# A nanobody against a RelE/StbE family toxin

The site on this toxin poses a mixed chemical problem. It is largely helical, with aromatic and aliphatic side chains lying among lysines, arginines and acids. A binder has to cover the greasy parts without stranding the charges beside them.

The target is a type II toxin-antitoxin mRNA interferase of the RelE/StbE family, from Candidatus Peregrinibacteria, and the sequence may represent a single domain of it.

Target: MRIRIINTLPKFDKNWDSLSKESQTRAFKTIELFRVNPLHPSLRLHRLHGHLKKYWSISVDLHIRIILRFEGDTAHFFSIGTHALYKKK

Starting nanobody: QVQLVESGGGLVQAGGSLRLSCTASGRTLNDYAVAWFRQAPGKEREFLATVFFSDGEAYYMDSVKGRFTISRDKGKNTVYLQMDSLKPEDTAVYYCTATAQSRVSIEYWGQGTQVTVSS

Folding the sequences together gives this model.
């Protein structure tokens, strides 16, 4: 699996802007690791359950995750944050 | 706004080395990741390596690990790709790209520099 394009949605961009600089730096490195190897074990890439089962999750750290979908070799980033963001979408 | 200019490409014999440079203007690269891609004729662009300009941490594709080294010089606002043990299949146009931490979906691209490795 190889990701050629990362697209971010308006909600993701808003979430991103509200992160601390430290969290943004960790997330930025997570995203670049995702480009290199989306199946890297530290990302813990997995499909979500229930009403979110069209979405996938990768881990930035113990608390922060990115919620995304795949479309061919494009990854669409919908949100980033703690588990509370999952409940609202 | 970031403008990127690659240099250092050229013709080299197999087994040889080249160092490519990517110099940025418009903004400092402090909060950027800078990557190298290449595109050989008739092939899709291939990601090679990236470096985080702030701390110098780098990631490499397995295909170039051990032969290519990405590095940066903060004082010159420049990223390098040192390419060793070059093979004819390394022949391509090499591009640098910059991605800002503030907007990770937006990539700035240089014009590319041709690398040709003769057998």
């Amino acid at each position: 699996m190889r990701i050629r394009i990362i697209n971010t949605l308006p909600k993701f961009d808003k979430n991103w802007d509200s992160l601390s600089k430290e969290s943004q730096t960790r997330a930025f490195k997570t995203i670049e690791l995702f480009r290199v190897n989306p199946l890297h074990p530290s990302l813990r890439l997995h499909r979500l359950h229930g009403h979110l089962k069209k979405y996938w999750s990768i881990s930035v750290d113990l608390h922060i995750r990115i919620i995304l979908r795949f479309e061919g070799d494009t990854a669409h980033f919908f949100s980033i944050g703690t588990h509370a963001l999952y409940k609202k979408k | 706004q970031v403008q990127l200019v690659e240099s250092g490409g050229g013709l080299v014999q197999a087994g040889g080395s080249l160092r490519l440079s990517c110099t940025a203007s418009g903004r400092t690269l402090n909060d950027y990741a800078v990557a190298w891609f290449r595109q050989a004729p008739g092939k899709e662009r291939e990601f090679l390596a990236t470096v985080f300009f702030s701390d110098g941490e780098a990631y490499y594709m397995d295909s170039v690990k051990g032969r290519f080294t990405i590095s940066r010089d903060k004082g010159k606002n420049t990223v390098y790709l040192q390419m060793d043990s070059l093979k004819p299949e390394d022949t391509a146009v090499y591009y640098c790209t910059a991605t800002a931490q503030s907007r990770v979906s937006i990539e700035y691209w240089g014009q590319g520099t041709q690398v040709t490795v003769s057998s």

Nothing here has been tested at the bench: the structures and all changes in binding are model predictions. Numbering runs sequentially along each chain and follows no antibody scheme. Mutations are always in the nanobody. Each design is built on the best one so far, the template, and its mutations are dropped unless it becomes the new template.

## CDR1 and CDR2 along the helix

The first design is D31N/Y32R/F52L/E107I. In CDR1, D31 and Y32 only graze target F28. F52 in CDR2 lies against target F28, K29 and E32, and E107 in CDR3 pairs with target R35. Predicted binding is sharply reduced. The model cannot place this nanobody reliably. Losing an aromatic contact and a salt bridge together could account for that, but the four mutations cannot be separated.

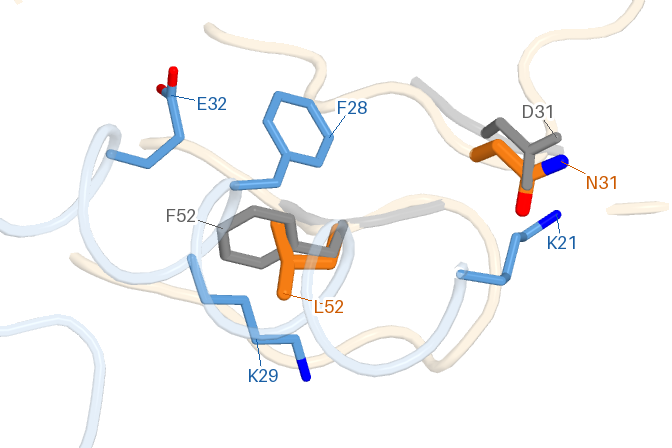
F52L and D31N laid onto the template's pose near target K21, F28, K29 and E32, with old side chains gray, new ones orange and target residues blue. The close-ups each come from a single predicted structure, whose polar contacts are dashed; only those that persist from model to model count as bonds in the text.

D55L/Y59F/S102N alters two CDR2 contacts: D55 forms a salt bridge with target K29, and Y59 covers target E32, L33 and V36. S102 in CDR3 just brushes target W16 and D17. Computed binding goes far down, with no dependable pose. Leucine cannot pair with lysine and phenylalanine lacks the tyrosine hydroxyl, so lost polar chemistry is a plausible cause.

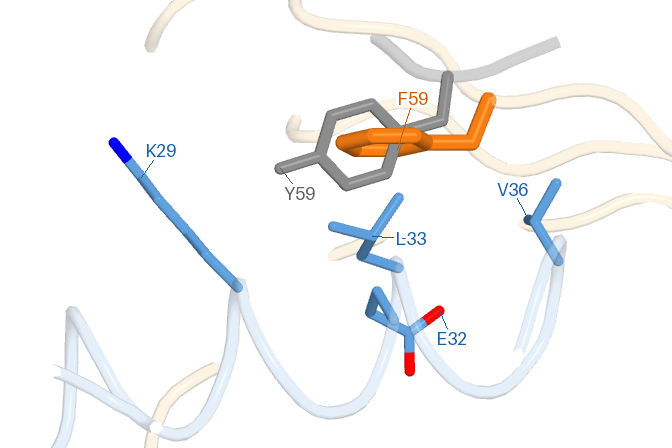
Y59F beside target K29, E32, L33 and V36.

A33P changes one small CDR1 residue that sits against target F28 and E32. It is expected to hurt badly. No trustworthy complex emerges, perhaps because proline removes a backbone NH and constrains the loop just where it meets the helix.

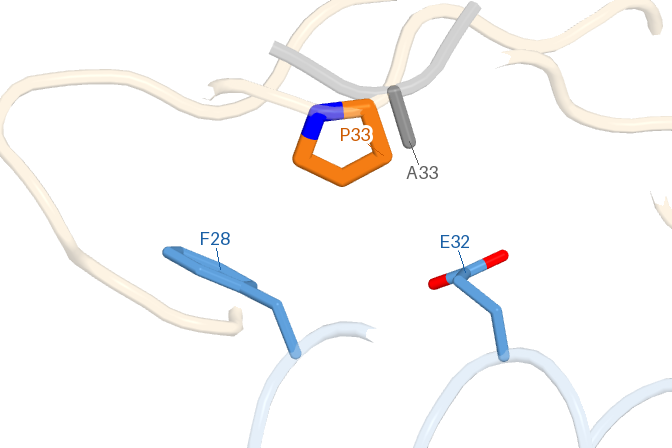
A33P with target F28 and E32.

## CDR3 and the aromatic patch

S102R/V104I/I106E is confined to CDR3. S102 skims target W16 and D17, V104 rests on target W16 and F28, and I106 has no lasting contact. Predicted binding is improved, and this becomes the template. I104 now reaches target F12 as well, while R102 stays peripheral and E106 finds no partner. The extra carbon may fill the aromatic patch better, though the gain belongs to all three mutations together.

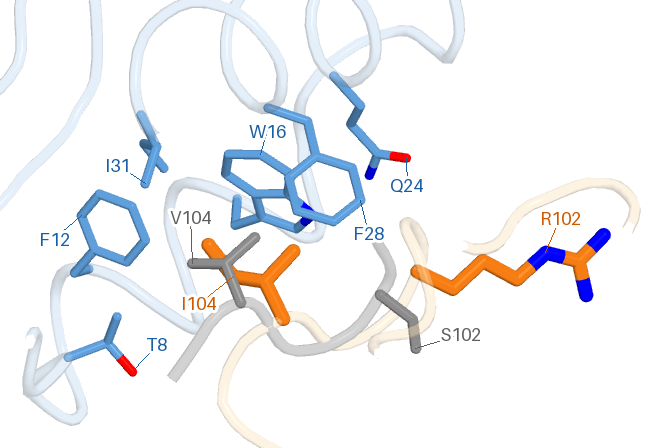
V104I and S102R among target T8, F12, W16, Q24, F28 and I31.

Next comes A33V/Y59R/I104W/S105V. A33 touches target F28, Y59 spans target E32, L33 and V36, I104 occupies the aromatic patch, and S105 lightly meets target T8 and D13. Computed binding falls steeply. Without a credible pose we can only suspect crowding at 33 or 104, or a poor match between arginine and the nonpolar surface under Y59.

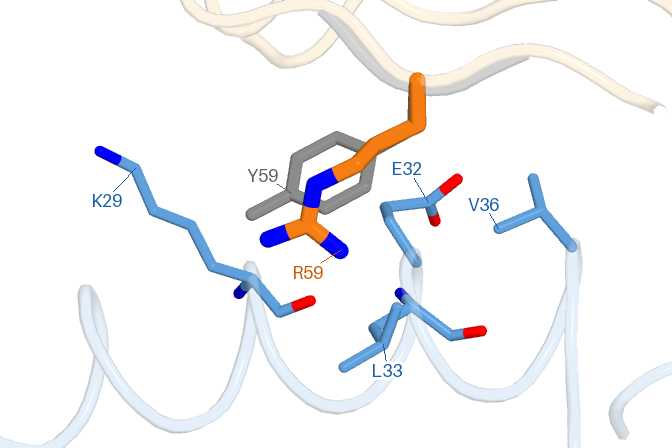
Y59R laid onto the template's pose by target K29, E32, L33 and V36.

## The polar rim and the hydrophobic center

D55Y replaces a CDR2 acid that pairs with target K29. Predicted binding is reduced. The tyrosine lies against target T25 and K29, but the salt bridge is gone. So are two links the template makes to target K21, a salt bridge from D31 and a hydrogen bond from Q101 to its backbone. Added surface apparently does not repay the lost polar contacts.

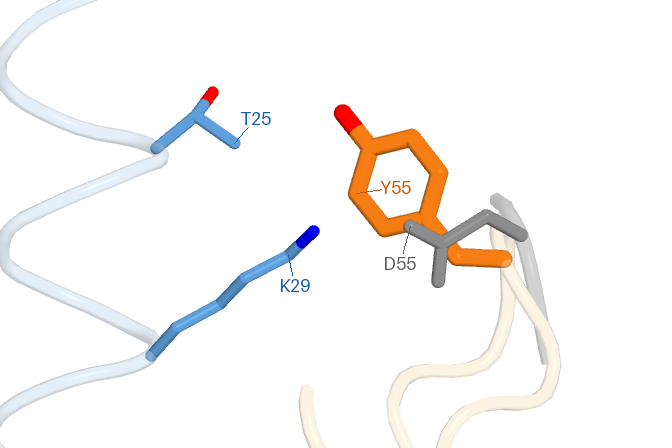
D55Y next to target T25 and K29.

In D31N/A33S/A100L/E107R, D31 is the partner of target K21, A33 contacts target F28, A100 grazes that same ring, and E107 has no steady contact in this template. The combination is expected to hurt severely. The nanobody shifts. S33 gains a hydrogen bond to target E32 while T50 loses one, N31 gives up the salt bridge, and R107 lands against target R35. Repulsion between those arginines probably contributes.

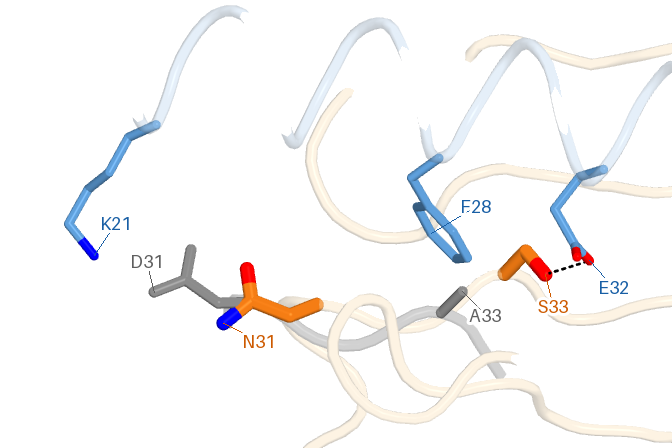
A33S and D31N with target K21, F28 and E32.

A100L/R102S/I104V/E106I restores the starting CDR3 apart from position 100. A100 and R102 make glancing contacts, I104 lies on target F12, W16 and F28, and E106 has no regular partner. Predicted binding is essentially unchanged, so the template stays. V104 loses target F12 and both links to target K21 disappear, while S102 makes a backbone hydrogen bond to target Q24. This cautions against crediting isoleucine alone for the earlier gain.

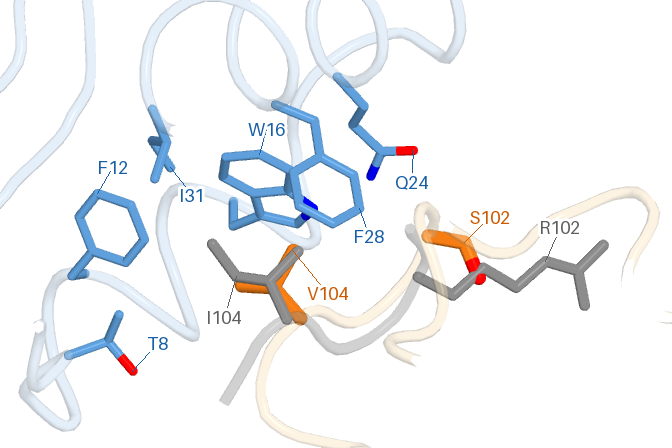
I104V and R102S near target T8, F12, W16, Q24, F28 and I31.

D31A/T50S/A100Q/I104F touches all three loops. D31 pairs with target K21, T50 hydrogen-bonds to target E32, A100 is marginal, and I104 sits in the aromatic patch. Computed binding goes down by a wide margin. F104 reaches further, adding target I6, T8, I31 and F77, but the pose moves. Positions 31 and 50 lose their polar contacts, and framework E44 loses its salt bridge to target R4. The bigger ring may fit only at the expense of the rest of the interface.

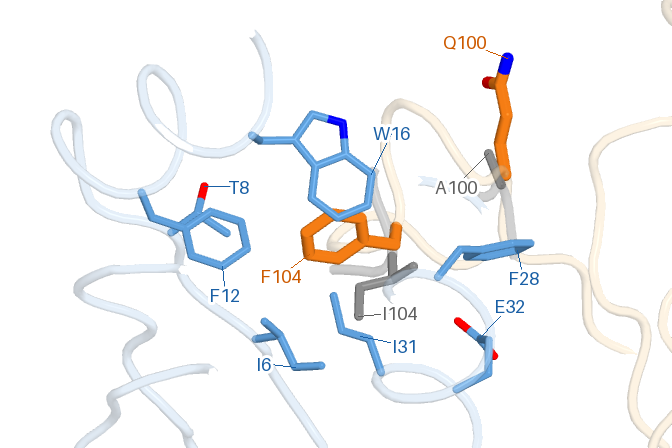
I104F and A100Q, with the old binder laid onto the new pose, near target I6, T8, F12, W16, F28, I31 and E32.

With D31Y/F52Y/E57D/I104H, the residues replaced are the partner of target K21, the ring over target F28, K29 and E32, a second acid on target K29, and the isoleucine in the patch. Predicted binding is reduced. In a shifted pose, D57 keeps its salt bridge and Y52 trades target E32 for T25, but neither Y31 nor H104 holds a contact. Histidine is probably too polar for this patch.

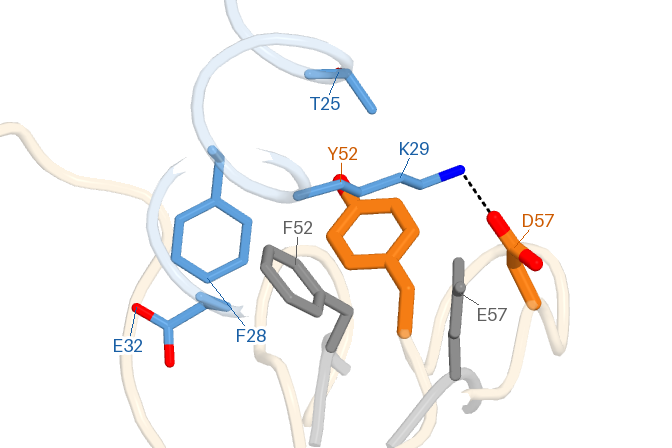
F52Y and E57D alongside target T25, F28, K29 and E32.

D31E/Y59M/I104M lengthens the acid on target K21 and puts flexible chains in place of Y59, on target E32, L33 and V36, and I104, on the aromatics. Computed binding goes down. E31 keeps the salt bridge, but M59 no longer reaches target V36, and M104 exchanges target F12 for I31. The methionines seem the likelier cause, although neither is isolated.

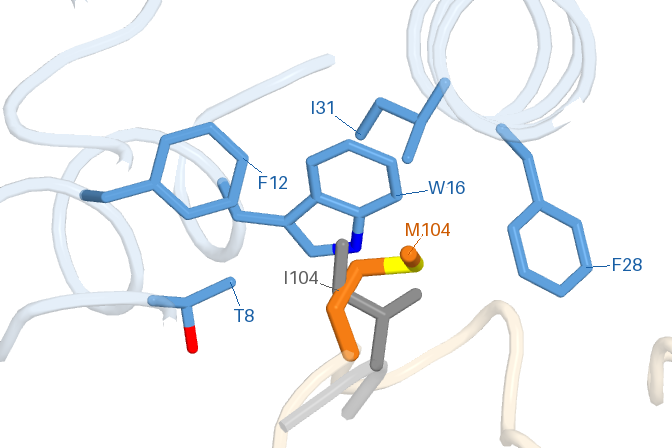
I104M among target T8, F12, W16, F28 and I31.

## Loop positions in and around the footprint

S54D changes a CDR2 serine with no steady target contact. It is expected to help, and the design becomes the template. D54 has no direct partner either, so contacts do not explain the gain. Longer-range attraction to the target's lysines, or a change in the loop's preferred shape, is possible.

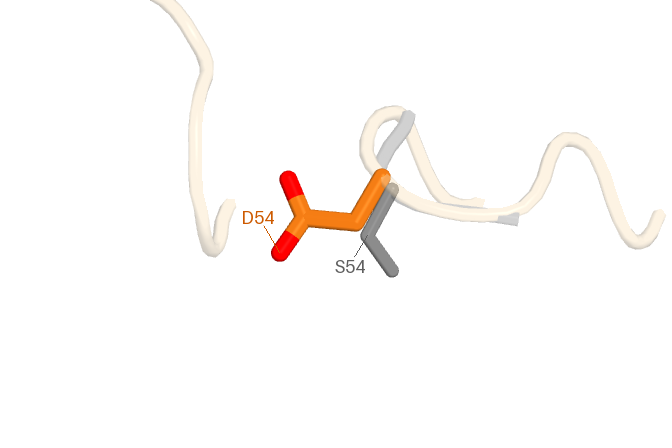
S54D, with no target residue close enough to draw.

A100D puts an acid at a CDR3 position that now makes no lasting contact. Predicted binding stays about level, and the template is kept. D100 engages nothing, while Q101 loses its bond to the backbone of target K21 and I104 slips off target F12. Extra negative charge does not seem to be useful everywhere.

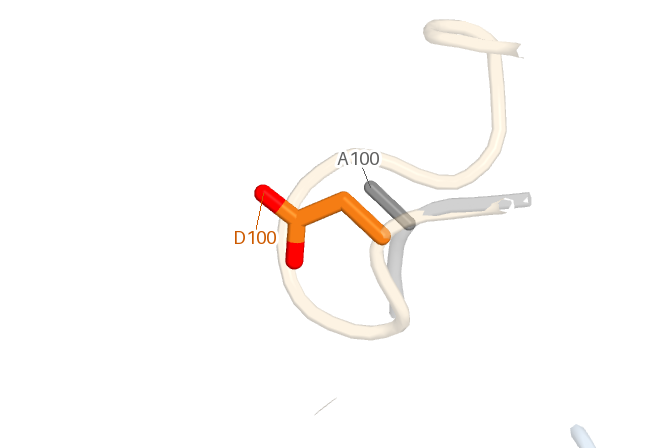
A100D, with no target residue within drawing range.

D31P/F52L/I104Y/S105V replaces the partner of target K21, two residues that contact target F28, and a serine at the edge of target T8 and D13. Computed binding drops heavily. The model finds no convincing arrangement. A constrained CDR1, a lost ring at 52 and a bulky, polar-tipped residue at 104 are all possible causes.

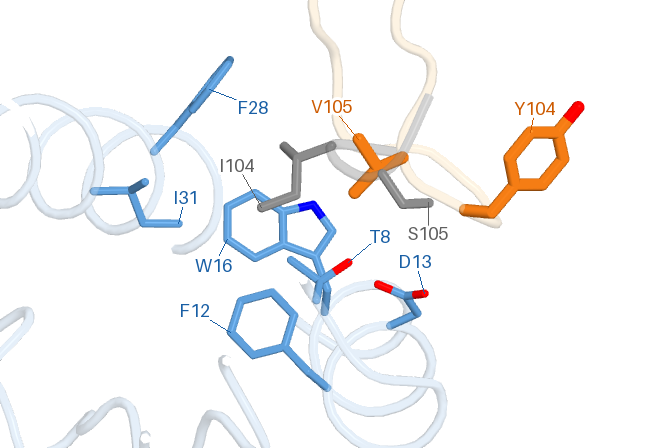
I104Y and S105V laid onto the template's pose near target T8, F12, D13, W16, F28 and I31.

F53W enlarges a CDR2 ring that has no consistent contact with the target. Predicted binding hardly moves, and the template stands. Tryptophan makes no contact either, which presumably explains the indifference.

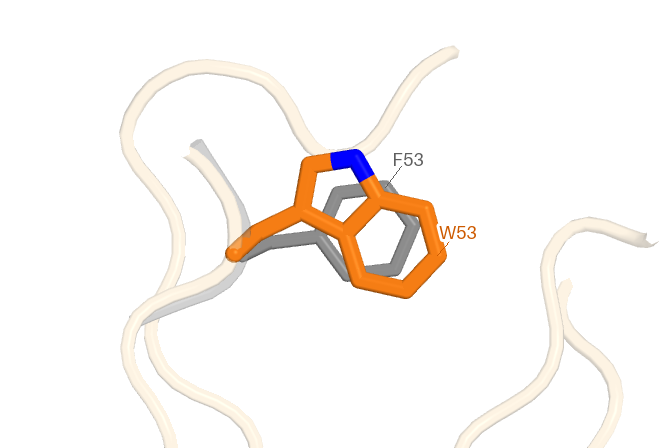
F53W, with no target residue near enough to show.

## Charged contacts and their neighbors

D31M/T50V/D55V/I104V removes the side chains that bond to target K21, E32 and K29, respectively, and trims the residue in the aromatic patch. Predicted binding is greatly reduced, and the pose is undetermined. Valine at 104 has been tolerated before, which points toward the loss of the polar groups.

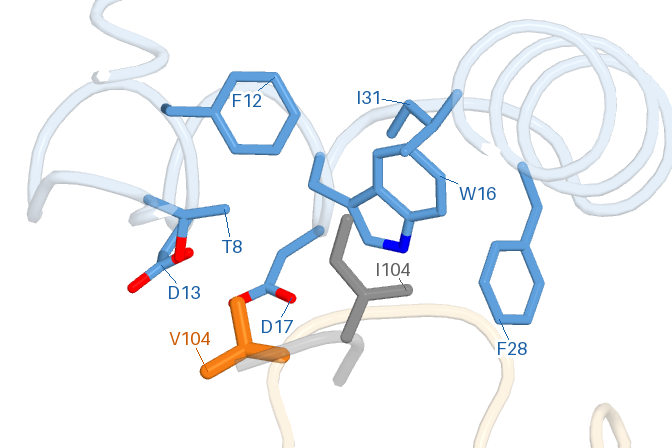
I104V laid onto the template's pose by target T8, F12, D13, W16, D17, F28 and I31.

In A33P/E57M/S105E, A33 lies against target F28, E57 pairs with target K29, and S105 skirts target T8 and D13. These mutations are expected to hurt a great deal. Again there is no reliable complex. Proline at 33 was enough for that in the starting design, so we learn little about the other two.

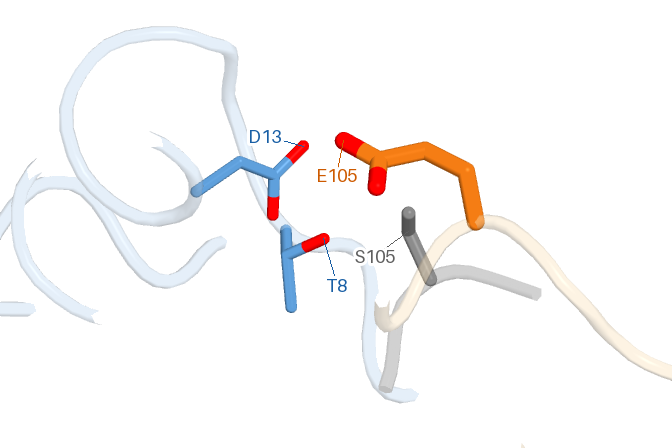
S105E laid onto the template's pose near target T8 and D13.

D31V/Y59T/R102K changes the acid on target K21, the tyrosine now spanning target K29, E32, L33 and V36, and an arginine that brushes target W16, D17 and Q24. Computed binding goes sharply down. No pose is well defined, plausibly because valine cannot form the salt bridge and threonine covers far less helix than tyrosine.

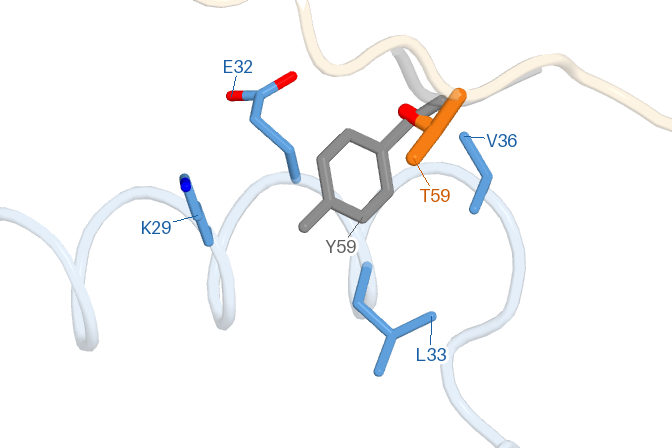
Y59T laid onto the template's pose with target K29, E32, L33 and V36.

D31E/A58T/A100D/S105A alters the partner of target K21, two alanines without steady contacts, and the serine near target T8 and D13. Predicted binding is improved, making this the template. E31 retains the salt bridge, T58 stays unengaged, D100 grazes target F28, and A105 lightly touches target I6 and T8. Elsewhere, E44 pairs with target R2 and Y59 hydrogen-bonds to target N37, while T50 loses its bond to target E32. A subtle reseating may underlie the gain, but no single mutation can claim it.

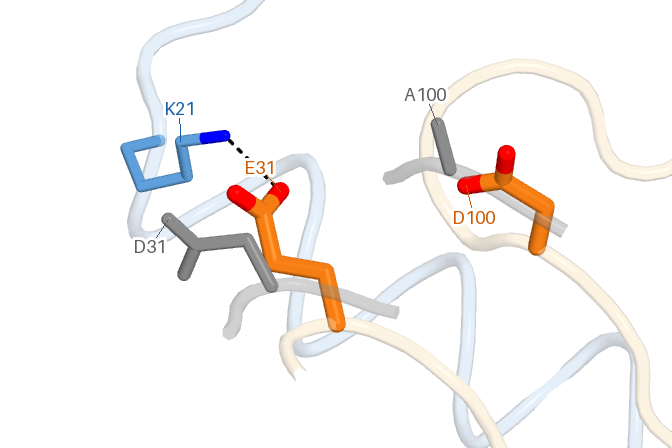
D31E and A100D, with target K21.

## The complete interface

That last template is the best design overall, with predicted binding greatly improved over the start and a confidently modelled interface. It carries D31E/S54D/A58T/A100D/S102R/V104I/S105A/I106E.

Final nanobody: QVQLVESGGGLVQAGGSLRLSCTASGRTLNEYAVAWFRQAPGKEREFLATVFFDDGETYYMDSVKGRFTISRDKGKNTVYLQMDSLKPEDTAVYYCTATDQRRIAEEYWGQGTQVTVSS

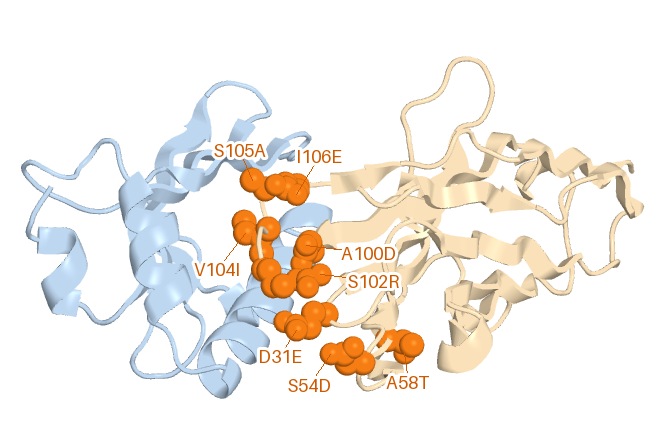
The final complex, with the target pale blue, the nanobody pale orange and side chains that differ from the start as orange spheres.

The predictions favor a nonpolar center held by a polar rim. At nanobody position 104, they prefer a medium, branched aliphatic side chain. In the final model, isoleucine contacts target T8, F12, W16, F28, I31 and F77, and its backbone hydrogen-bonds to target R35. A small residue at 33 and phenylalanine at 52 cover target F28 and E32, while tyrosine at 59 covers target L33 and V36.

Around that center, the models favor acids at 31 for target K21 and at 55 and 57 for target K29, plus aspartate at 54 despite its lack of a partner. Q101, which bonds to target W16, Q24 and T25, and R103, which pairs with target D17, look important but were never varied.

The clearest things to avoid, because each was tried alone, are proline at 33 and trading the acid at 55 for tyrosine. Evidence from combined mutations also argues against aromatic rings at 104, replacing F52 or Y59, stripping the rim of its acids, and placing a positive charge at 107 beside target R35.